# Fitting a nanobody to an antibiotic biosynthesis monooxygenase

How does a binder grip a surface that mixes charge, hydrocarbon and backbone? This site on an antibiotic biosynthesis monooxygenase from Actinomycetes offers basic side chains, nonpolar helical faces and a neighbouring strand. Each calls for different chemistry, and burying a polar group without a partner carries a cost.

Target sequence: MTAVTLMMLARIPEDGLPAFDTYENTVLPLLARYRGTLERRLRGTDDRTEIHLITFASEADYQAYRKDPERLAAAPGLQASRAEVEVFTVRDLG

Starting nanobody: QVQLVESGGGSVQPGGSLRLSCVVSGYSIRYFWMGWFRQVPGKGLEWVSGIDGDDGDTYYADSVKGRFTISQDNAKNTVYLQMNSLKPEDTAMYYCAAIDLSEVNPGLKLYWGKGTQVTVSS

In silico complex, binder last:
Amino acid sequence: MTAVTLMMLARIPEDGLPAFDTYENTVLPLLARYRGTLERRLRGTDDRTEIHLITFASEADYQAYRKDPERLAAAPGLQASRAEVEVFTVRDLG
Amino acid sequence: QVQLVESGGGSVQPGGSLRLSCVVSGYSIRYFWMGWFRQVPGKGLEWVSGIDGDDGDTYYADSVKGRFTISQDNAKNTVYLQMNSLKPEDTAMYYCAAIDLSEVNPGLKLYWGKGTQVTVSS
Repeated sequence: MTAVTLMMLARIPEDGLPAFDTYENTVLPLLARYRGTLERRLRGTDDRTEIHLITFASEADYQAYRKDPERLAAAPGLQASRAEVEVFTVRDLG
Repeated sequence: QVQLVESGGGSVQPGGSLRLSCVVSGYSIRYFWMGWFRQVPGKGLEWVSGIDGDDGDTYYADSVKGRFTISQDNAKNTVYLQMNSLKPEDTAMYYCAAIDLSEVNPGLKLYWGKGTQVTVSS
């Protein structure tokens, strides 16, 4: 099994931050179900961006997290935040 | 452009049954995670059920397990929600939603229908 490392970048409008935070509080705890770890959580000093560094023990674990029913049920809250989210598979270059 | 149209709502007595349909146009449902959400006036949205369009796996909220069944018909590009043993608590506006889980757009992009009303009362 090969570990997967992801970087998430979110751009969050000012009036969307409370909904975004509520969404994150719901879905970040779900990582542990799938051998996922939030390695870093960084927020821009203007509260308009957020960056996560996340690892999963395998690609299958990541794909299971993406389809978690509680995560998907929370999707309307993320949409209401109007946050723009990108996720990249990355590797550590040292 | 992706469009979702729900139908099949109505009024029934407790213990009755209804079948909701969600017809999708503009994209194949096999690439979506399709879901049903419901909303009582003055309350937030509650997730009800979902189906993975690729492998057909189904998911249910605890409040509806054993009473509701989600299914899909790829030839008609349609998702169904069979609702049995209906209770007054199931009264709500029911919305079909499509979630695109593609790697290119990892944010949870949602498409919504306009809803169909379900009313369960004596």

Every structure and every verdict on binding here is computed, not measured. Numbering runs sequentially along each chain, without an antibody scheme.

At the start, nanobody framework residues Phe37, Leu45, Trp47 and Trp112 cover the target's Ala73 and Pro76, while the binding loops, CDR1 to CDR3, reach the surrounding surface. A script chooses the replacements, and each mutant is made from and compared with the best design so far, the incumbent.

## I99V/G107E/L108P

Problem: How does CDR3 respond to a shorter side chain, an acid and a proline?

Solution: The mutant ranks lower. Glu107 gains a salt bridge to target Arg71 and a hydrogen bond to Tyr23, but Pro108 reaches only Leu72 and Ala75, where leucine touched Tyr23, Arg71, Ala75 and Leu78. Val99 only grazes target Leu72, and binder Leu110 loses its backbone hydrogen bond to Gln79. These losses may outweigh the polar gains.

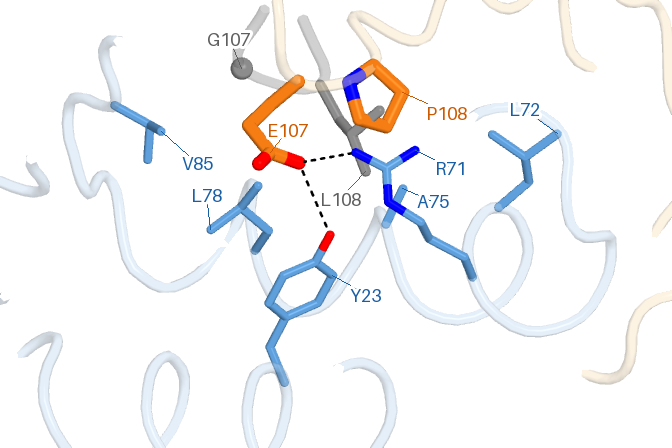
L108P and G107E near target Tyr23, Arg71 and Leu78, with old side chains gray, new ones orange and target residues blue. Only one of the repeated predictions is pictured each time, with dashes for its possible hydrogen bonds; the text goes by what most predictions agree on, which may be fewer bonds.

## D52M/L101A/L110K

Problem: What follows when CDR2 loses an acid and CDR3 trades two leucines for alanine and lysine?

Solution: Predicted affinity decreases sharply, and no reliable bound structure emerges. In the incumbent, Asp52 pairs with target Lys67, Leu101 touches Leu72, and Leu110 covers Ala75, Pro76 and Gln79. Removing that charge pair, shrinking a hydrophobic contact or bringing lysine to a largely nonpolar patch could each contribute.

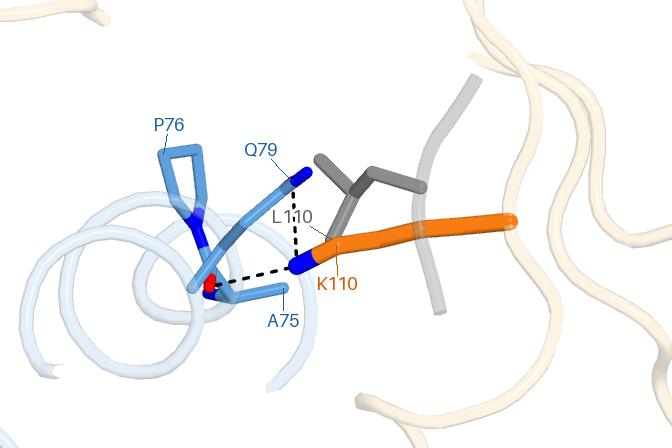
L110K beside target Ala75, Pro76 and Gln79.

## S102N/G107F/L110E

Problem: Can CDR3 take an amide, an aromatic ring and an acid?

Solution: This mutant ranks far lower and cannot be placed with confidence. The original Ser102 and Gly107 merely brush target Arg66 and Val85, so Leu110 has the most contact to lose. Glutamate probably suits its patch poorly, though phenylalanine could also crowd the loop.

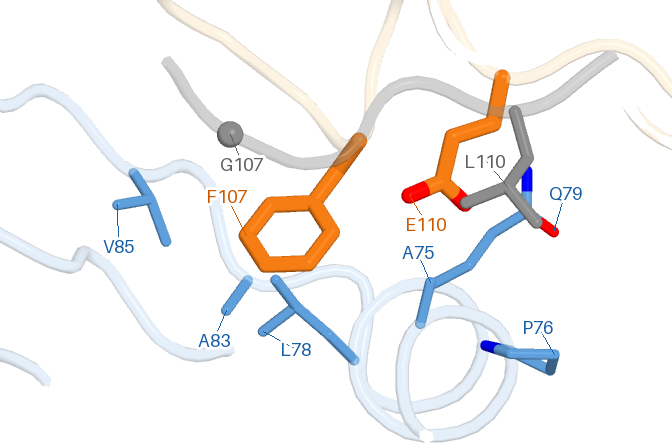
L110E and G107F laid onto the earlier design's pose, near target Ala75, Pro76, Gln79 and Val85.

## D52E/L101W/L108Y

Problem: What do larger side chains do in CDR2 and CDR3?

Solution: Predicted affinity decreases. Glu52 keeps the salt bridge to target Lys67, and Tyr108 hydrogen-bonds to Arg71. However, Trp101 leaves target Leu72 for Lys67, and binder Leu110 loses Ala75. The extra bulk may disturb the fit along the helix.

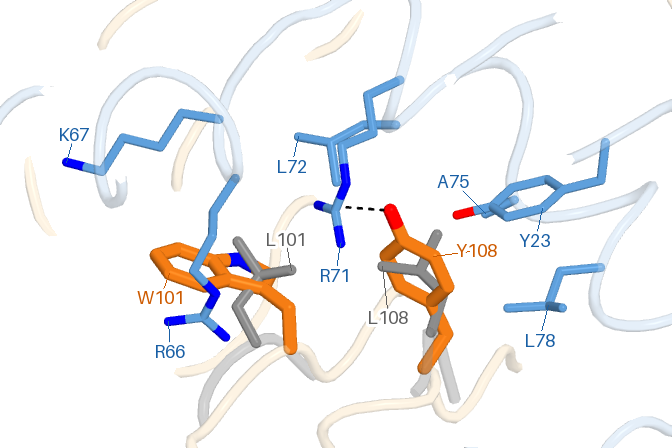
L108Y and L101W among target Tyr23, Lys67, Arg71 and Leu72.

## L101F/L110N

Problem: Can an aromatic ring and a small amide stand in for two CDR3 leucines?

Solution: The mutant ranks far lower, with no dependable binding geometry. Asparagine offers less hydrocarbon than leucine to target Ala75 and Pro76, while phenylalanine may fit poorly by Leu72. All three polar replacements at 110 accompany severe losses, though none comes alone.

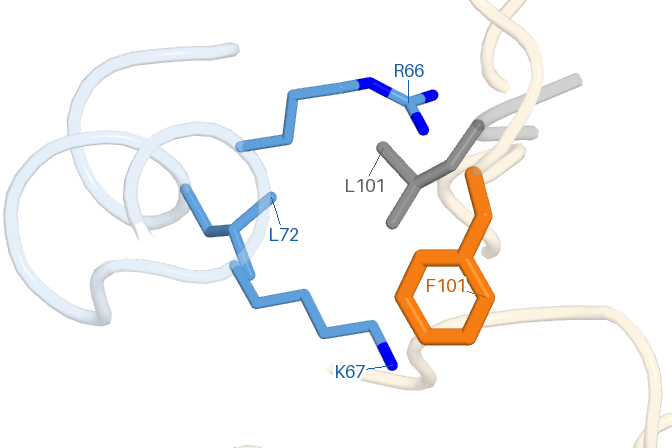
L101F near target Arg66, Lys67 and Leu72.

## D52S/I99V

Problem: What does trimming one side chain each in CDR2 and CDR3 do?

Solution: Predicted affinity decreases. Val99 still rests against target Leu72, but Ser52 makes no lasting contact where aspartate paired with Lys67. The missing salt bridge is the likelier cause, although valine's smaller surface may matter too.

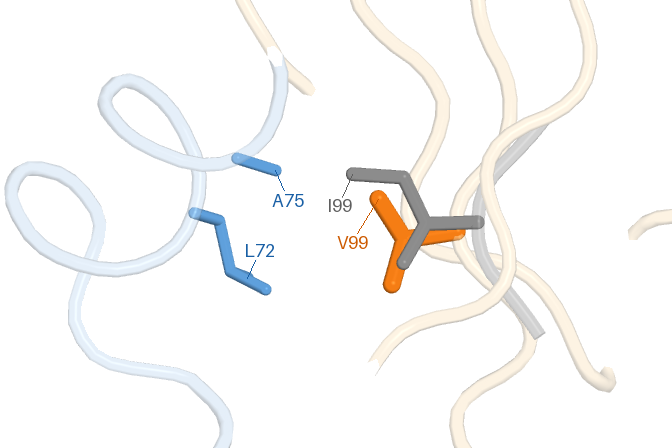
I99V beside target Leu72 and Ala75.

## S102T/E103N/P106T

Problem: How does the middle of CDR3 handle three neutral polar replacements?

Solution: The ranking is essentially unchanged. Asn103 removes a charge that sat near target Glu59, and binder Asn105 and Gly107 gain backbone hydrogen bonds to target Val87 and Val85. Meanwhile Thr106 gives up proline's contact with Val87, Thr102 makes no stable contact, and binder Leu108 leaves Tyr23. Gains and losses seem to cancel.

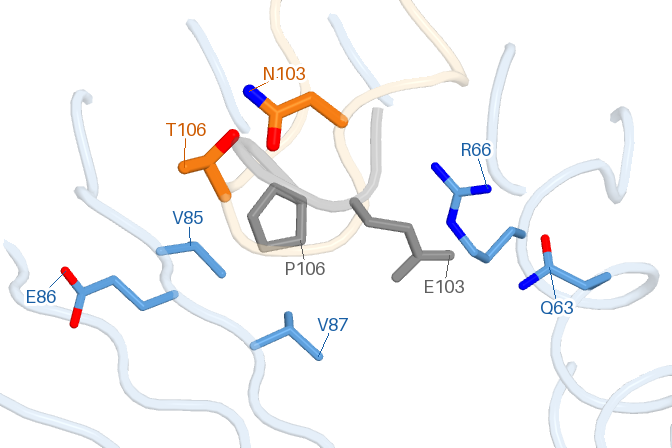
P106T and E103N near target Arg66, Val85, Glu86 and Val87.

## L101V/E103D

Problem: What happens when two CDR3 side chains each lose a carbon?

Solution: Predicted affinity increases, making this mutant the incumbent. Val101 retains leucine's contact with target Leu72 and its backbone hydrogen bond to Arg66. Where Glu103 sat near the like charge of target Glu59, Asp103 forms a salt bridge with Arg66. Trading repulsion for attraction is a plausible explanation, but valine may share the credit.

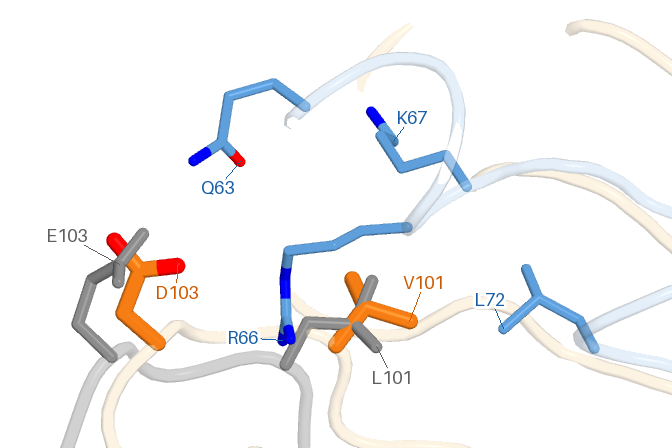
L101V and E103D near target Arg66, Lys67 and Leu72.

## D52S/S102I/L108P

Problem: How does the new incumbent take serine in CDR2 with isoleucine and proline in CDR3?

Solution: It ranks far lower. Ser52 loses the salt bridge to target Lys67, although binder Asp55 picks one up. Ile102 lacks serine's backbone hydrogen bond to target Arg66, and Asp103's salt bridge goes too. Pro108 touches Leu78 in place of Arg71, Leu72 and Ala75, so the damage appears widespread.

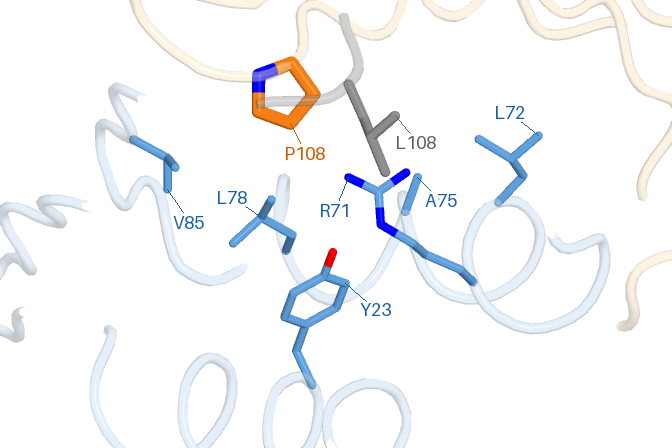
L108P among target Arg71, Leu72, Ala75 and Leu78.

## V104P/P106D/G107Q

Problem: What comes of moving a CDR3 proline and adding an acid and an amide?

Solution: The mutant ranks higher and becomes the incumbent. Asp106 exchanges proline's contact with target Val87 for salt bridges to Arg66 and Arg71, while Asp103 trades its own bridge for a backbone hydrogen bond to Arg66. Gln107 hydrogen-bonds to the backbone of target Ala83 and Val85, where glycine made only glancing contact. Pro104 touches the target lightly and may help by shaping the loop.

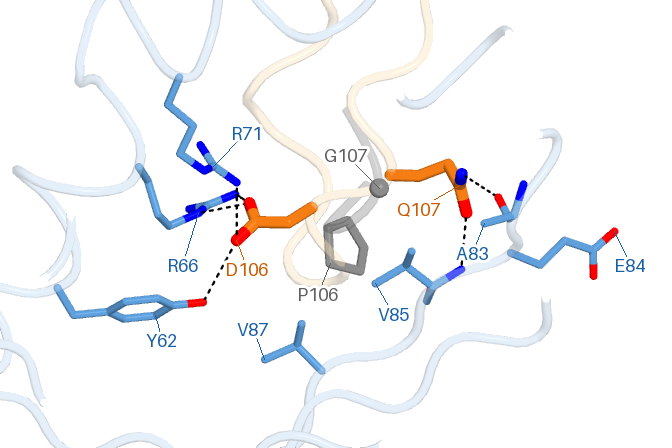
P106D and G107Q near target Arg66, Arg71, Ala83 and Val85.

## D52Y/Y59K

Problem: How does CDR2 fare with one acid fewer and a new lysine?

Solution: Predicted affinity decreases. Tyr52 touches target Lys67 and Leu72 and hydrogen-bonds to the Lys67 backbone, but cannot form aspartate's salt bridge. Lys59 keeps tyrosine's contact with target Pro69, while binder Trp33 loses its own. The more positive loop probably suits this basic region less well.

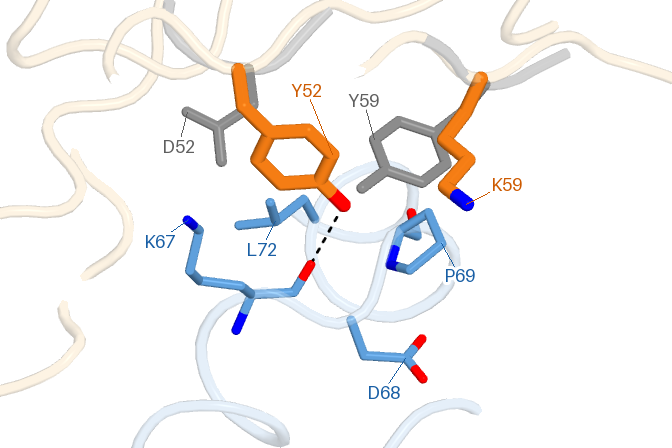
D52Y and Y59K near target Lys67, Pro69 and Leu72.

## L110I

Problem: Does moving a methyl branch late in CDR3 matter?

Solution: Predicted affinity increases, and Ile110 is carried into the new incumbent. Like leucine, it covers target Ala75, Pro76 and Gln79 and makes a backbone hydrogen bond to Gln79. The gain belongs to this one replacement, yet the contacts do not explain it. Branching nearer the backbone might improve the fit or steady the loop.

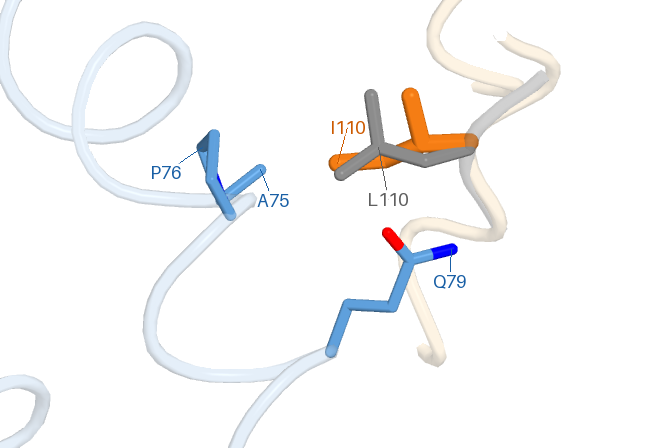
L110I against target Ala75, Pro76 and Gln79.

## Q107G

Problem: What happens when CDR3 position 107 returns to glycine?

Solution: The mutant ranks lower. The hydrogen bonds to the backbone of target Ala83 and Val85 disappear, and binder Asp106 nestles less closely against Arg66. This single replacement shows that glutamine contributes, probably by fastening the loop to the target's strand.

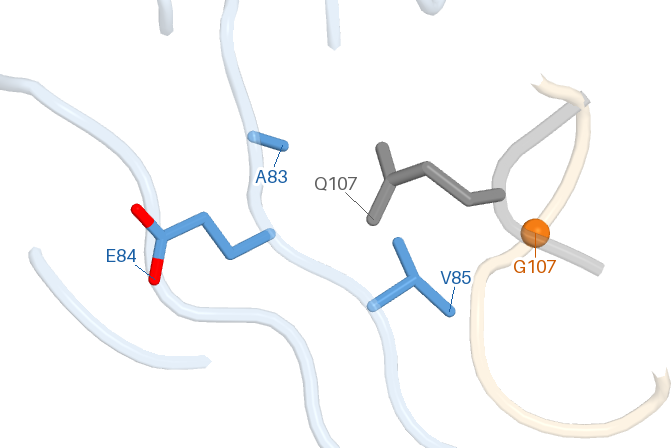
Q107G beside target Ala83, Glu84 and Val85.

## D54Y/Y59V

Problem: How does CDR2 respond to gaining a ring at one position and losing it at another?

Solution: Predicted affinity holds about steady, and the incumbent stays. Tyr54 gives up aspartate's salt bridge to target Lys67, while Val59 still touches Pro69. Binder Asp52 remains available to the lysine, which may make the second acid dispensable.

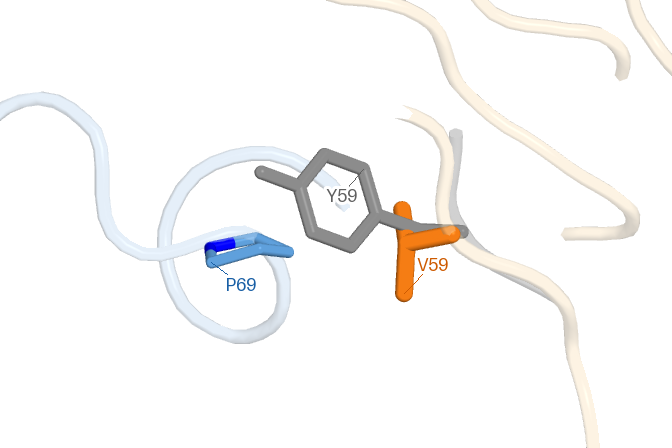
Y59V beside target Pro69.

## N105R/Q107M

Problem: Can arginine and methionine take over from two CDR3 amides?

Solution: This mutant ranks lower. Arg105 still hydrogen-bonds to the backbone of target Val87 but loses asparagine's contact with Glu86. Met107 is about as long as glutamine, yet lacks the amide that bonded to target Ala83 and Val85. As with glycine, losing those bonds probably hurts.

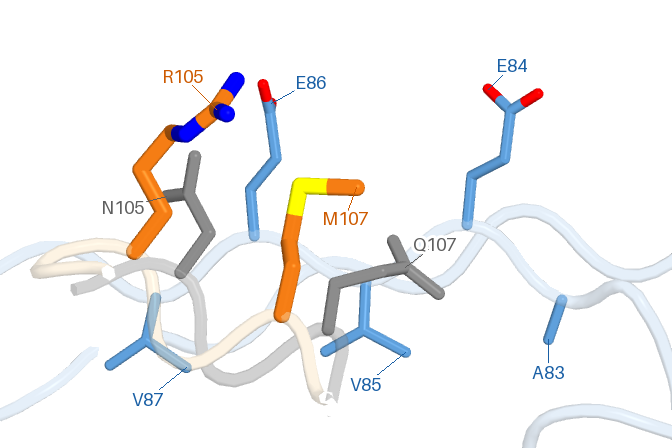
N105R and Q107M along target Ala83 to Val87.

## Q107Y/L108I/I110Y

Problem: Is there room in CDR3 for two tyrosines and a differently branched leucine isomer?

Solution: Predicted affinity decreases steeply. Tyr107 lies against target Leu78 and Val85 without glutamine's hydrogen bonds. Ile108 abandons Leu72, Ala75 and Leu78, and Tyr110 keeps only Ala75. With binder Asn105 also releasing the strand, the loop seems to lose its fit on both helix and strand.

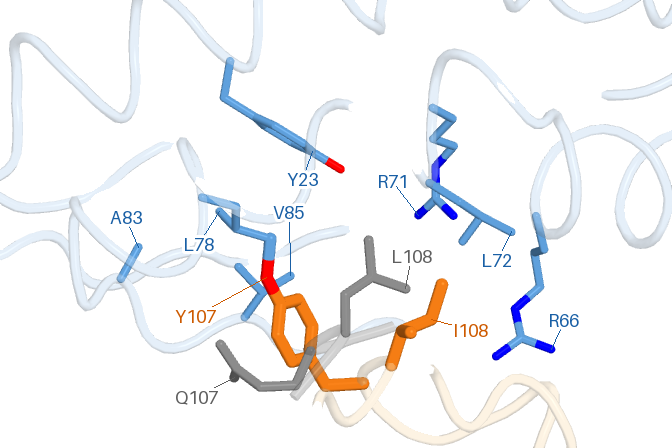
Q107Y and L108I among target Arg71, Leu72, Leu78 and Val85.

## D106T/Q107G/I110P

Problem: What do threonine, glycine and proline make of this stretch of CDR3?

Solution: The mutant ranks far lower. Thr106 loses the salt bridges to target Arg66 and Arg71, and Gly107 again lacks the bonds to Ala83 and Val85. Pro110 keeps Ala75 and Gln79 but misses Pro76. The drop exceeds that of Q107G alone, suggesting a further cost at 106, 110 or both.

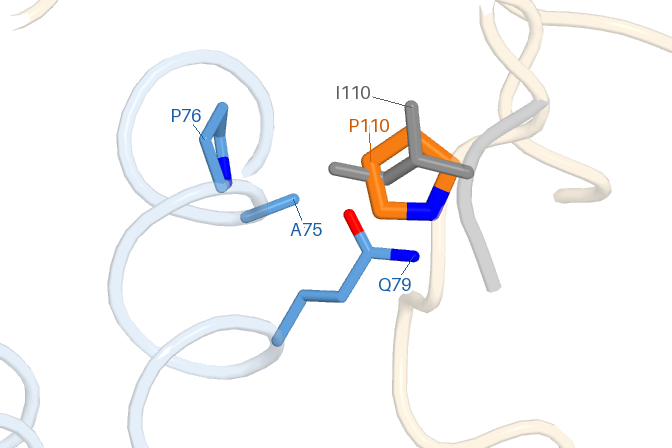
I110P beside target Ala75, Pro76 and Gln79.

## The resulting design

The best design carries L101V/E103D/V104P/P106D/G107Q/L110I, all in CDR3. It ranks far higher than the starting nanobody, and its interface is predicted with confidence.

Final nanobody: QVQLVESGGGSVQPGGSLRLSCVVSGYSIRYFWMGWFRQVPGKGLEWVSGIDGDDGDTYYADSVKGRFTISQDNAKNTVYLQMNSLKPEDTAMYYCAAIDVSDPNDQLKIYWGKGTQVTVSS

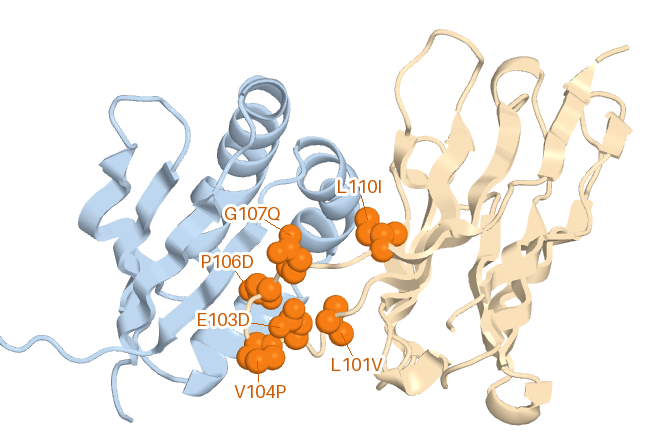
The whole final complex, with the target pale blue, the binder pale orange and side chains that differ from the start as orange spheres.

## What this target wants

The predictions favor compact aliphatic side chains along the target's Leu72, Ala75, Pro76 and Leu78: binder Ile99, Val101, Leu108 and Ile110. Trp33 and the framework residues Phe37, Leu45, Trp47 and Trp112 complete that cover, though they are never varied.

They also favor acids facing the target's basic residues, with binder Asp52 at Lys67 and Asp106 between Arg66 and Arg71. Asp103 lies by Arg66 too, while positions 54 and 59 appear more forgiving. Toward the strand, they favor amides: Gln107 for the backbone of target Ala83 and Val85, and, less certainly, Asn105 for Val87.

The changes to avoid are removing the acid at binder position 52 or 106, losing the amide at 107, putting polar residues at 110, and placing aromatics at 101, 108 or 110 or proline at 108 or 110. Most of these warnings come from combined replacements. Only the preferences for glutamine over glycine at 107 and isoleucine over leucine at 110 rest on single changes.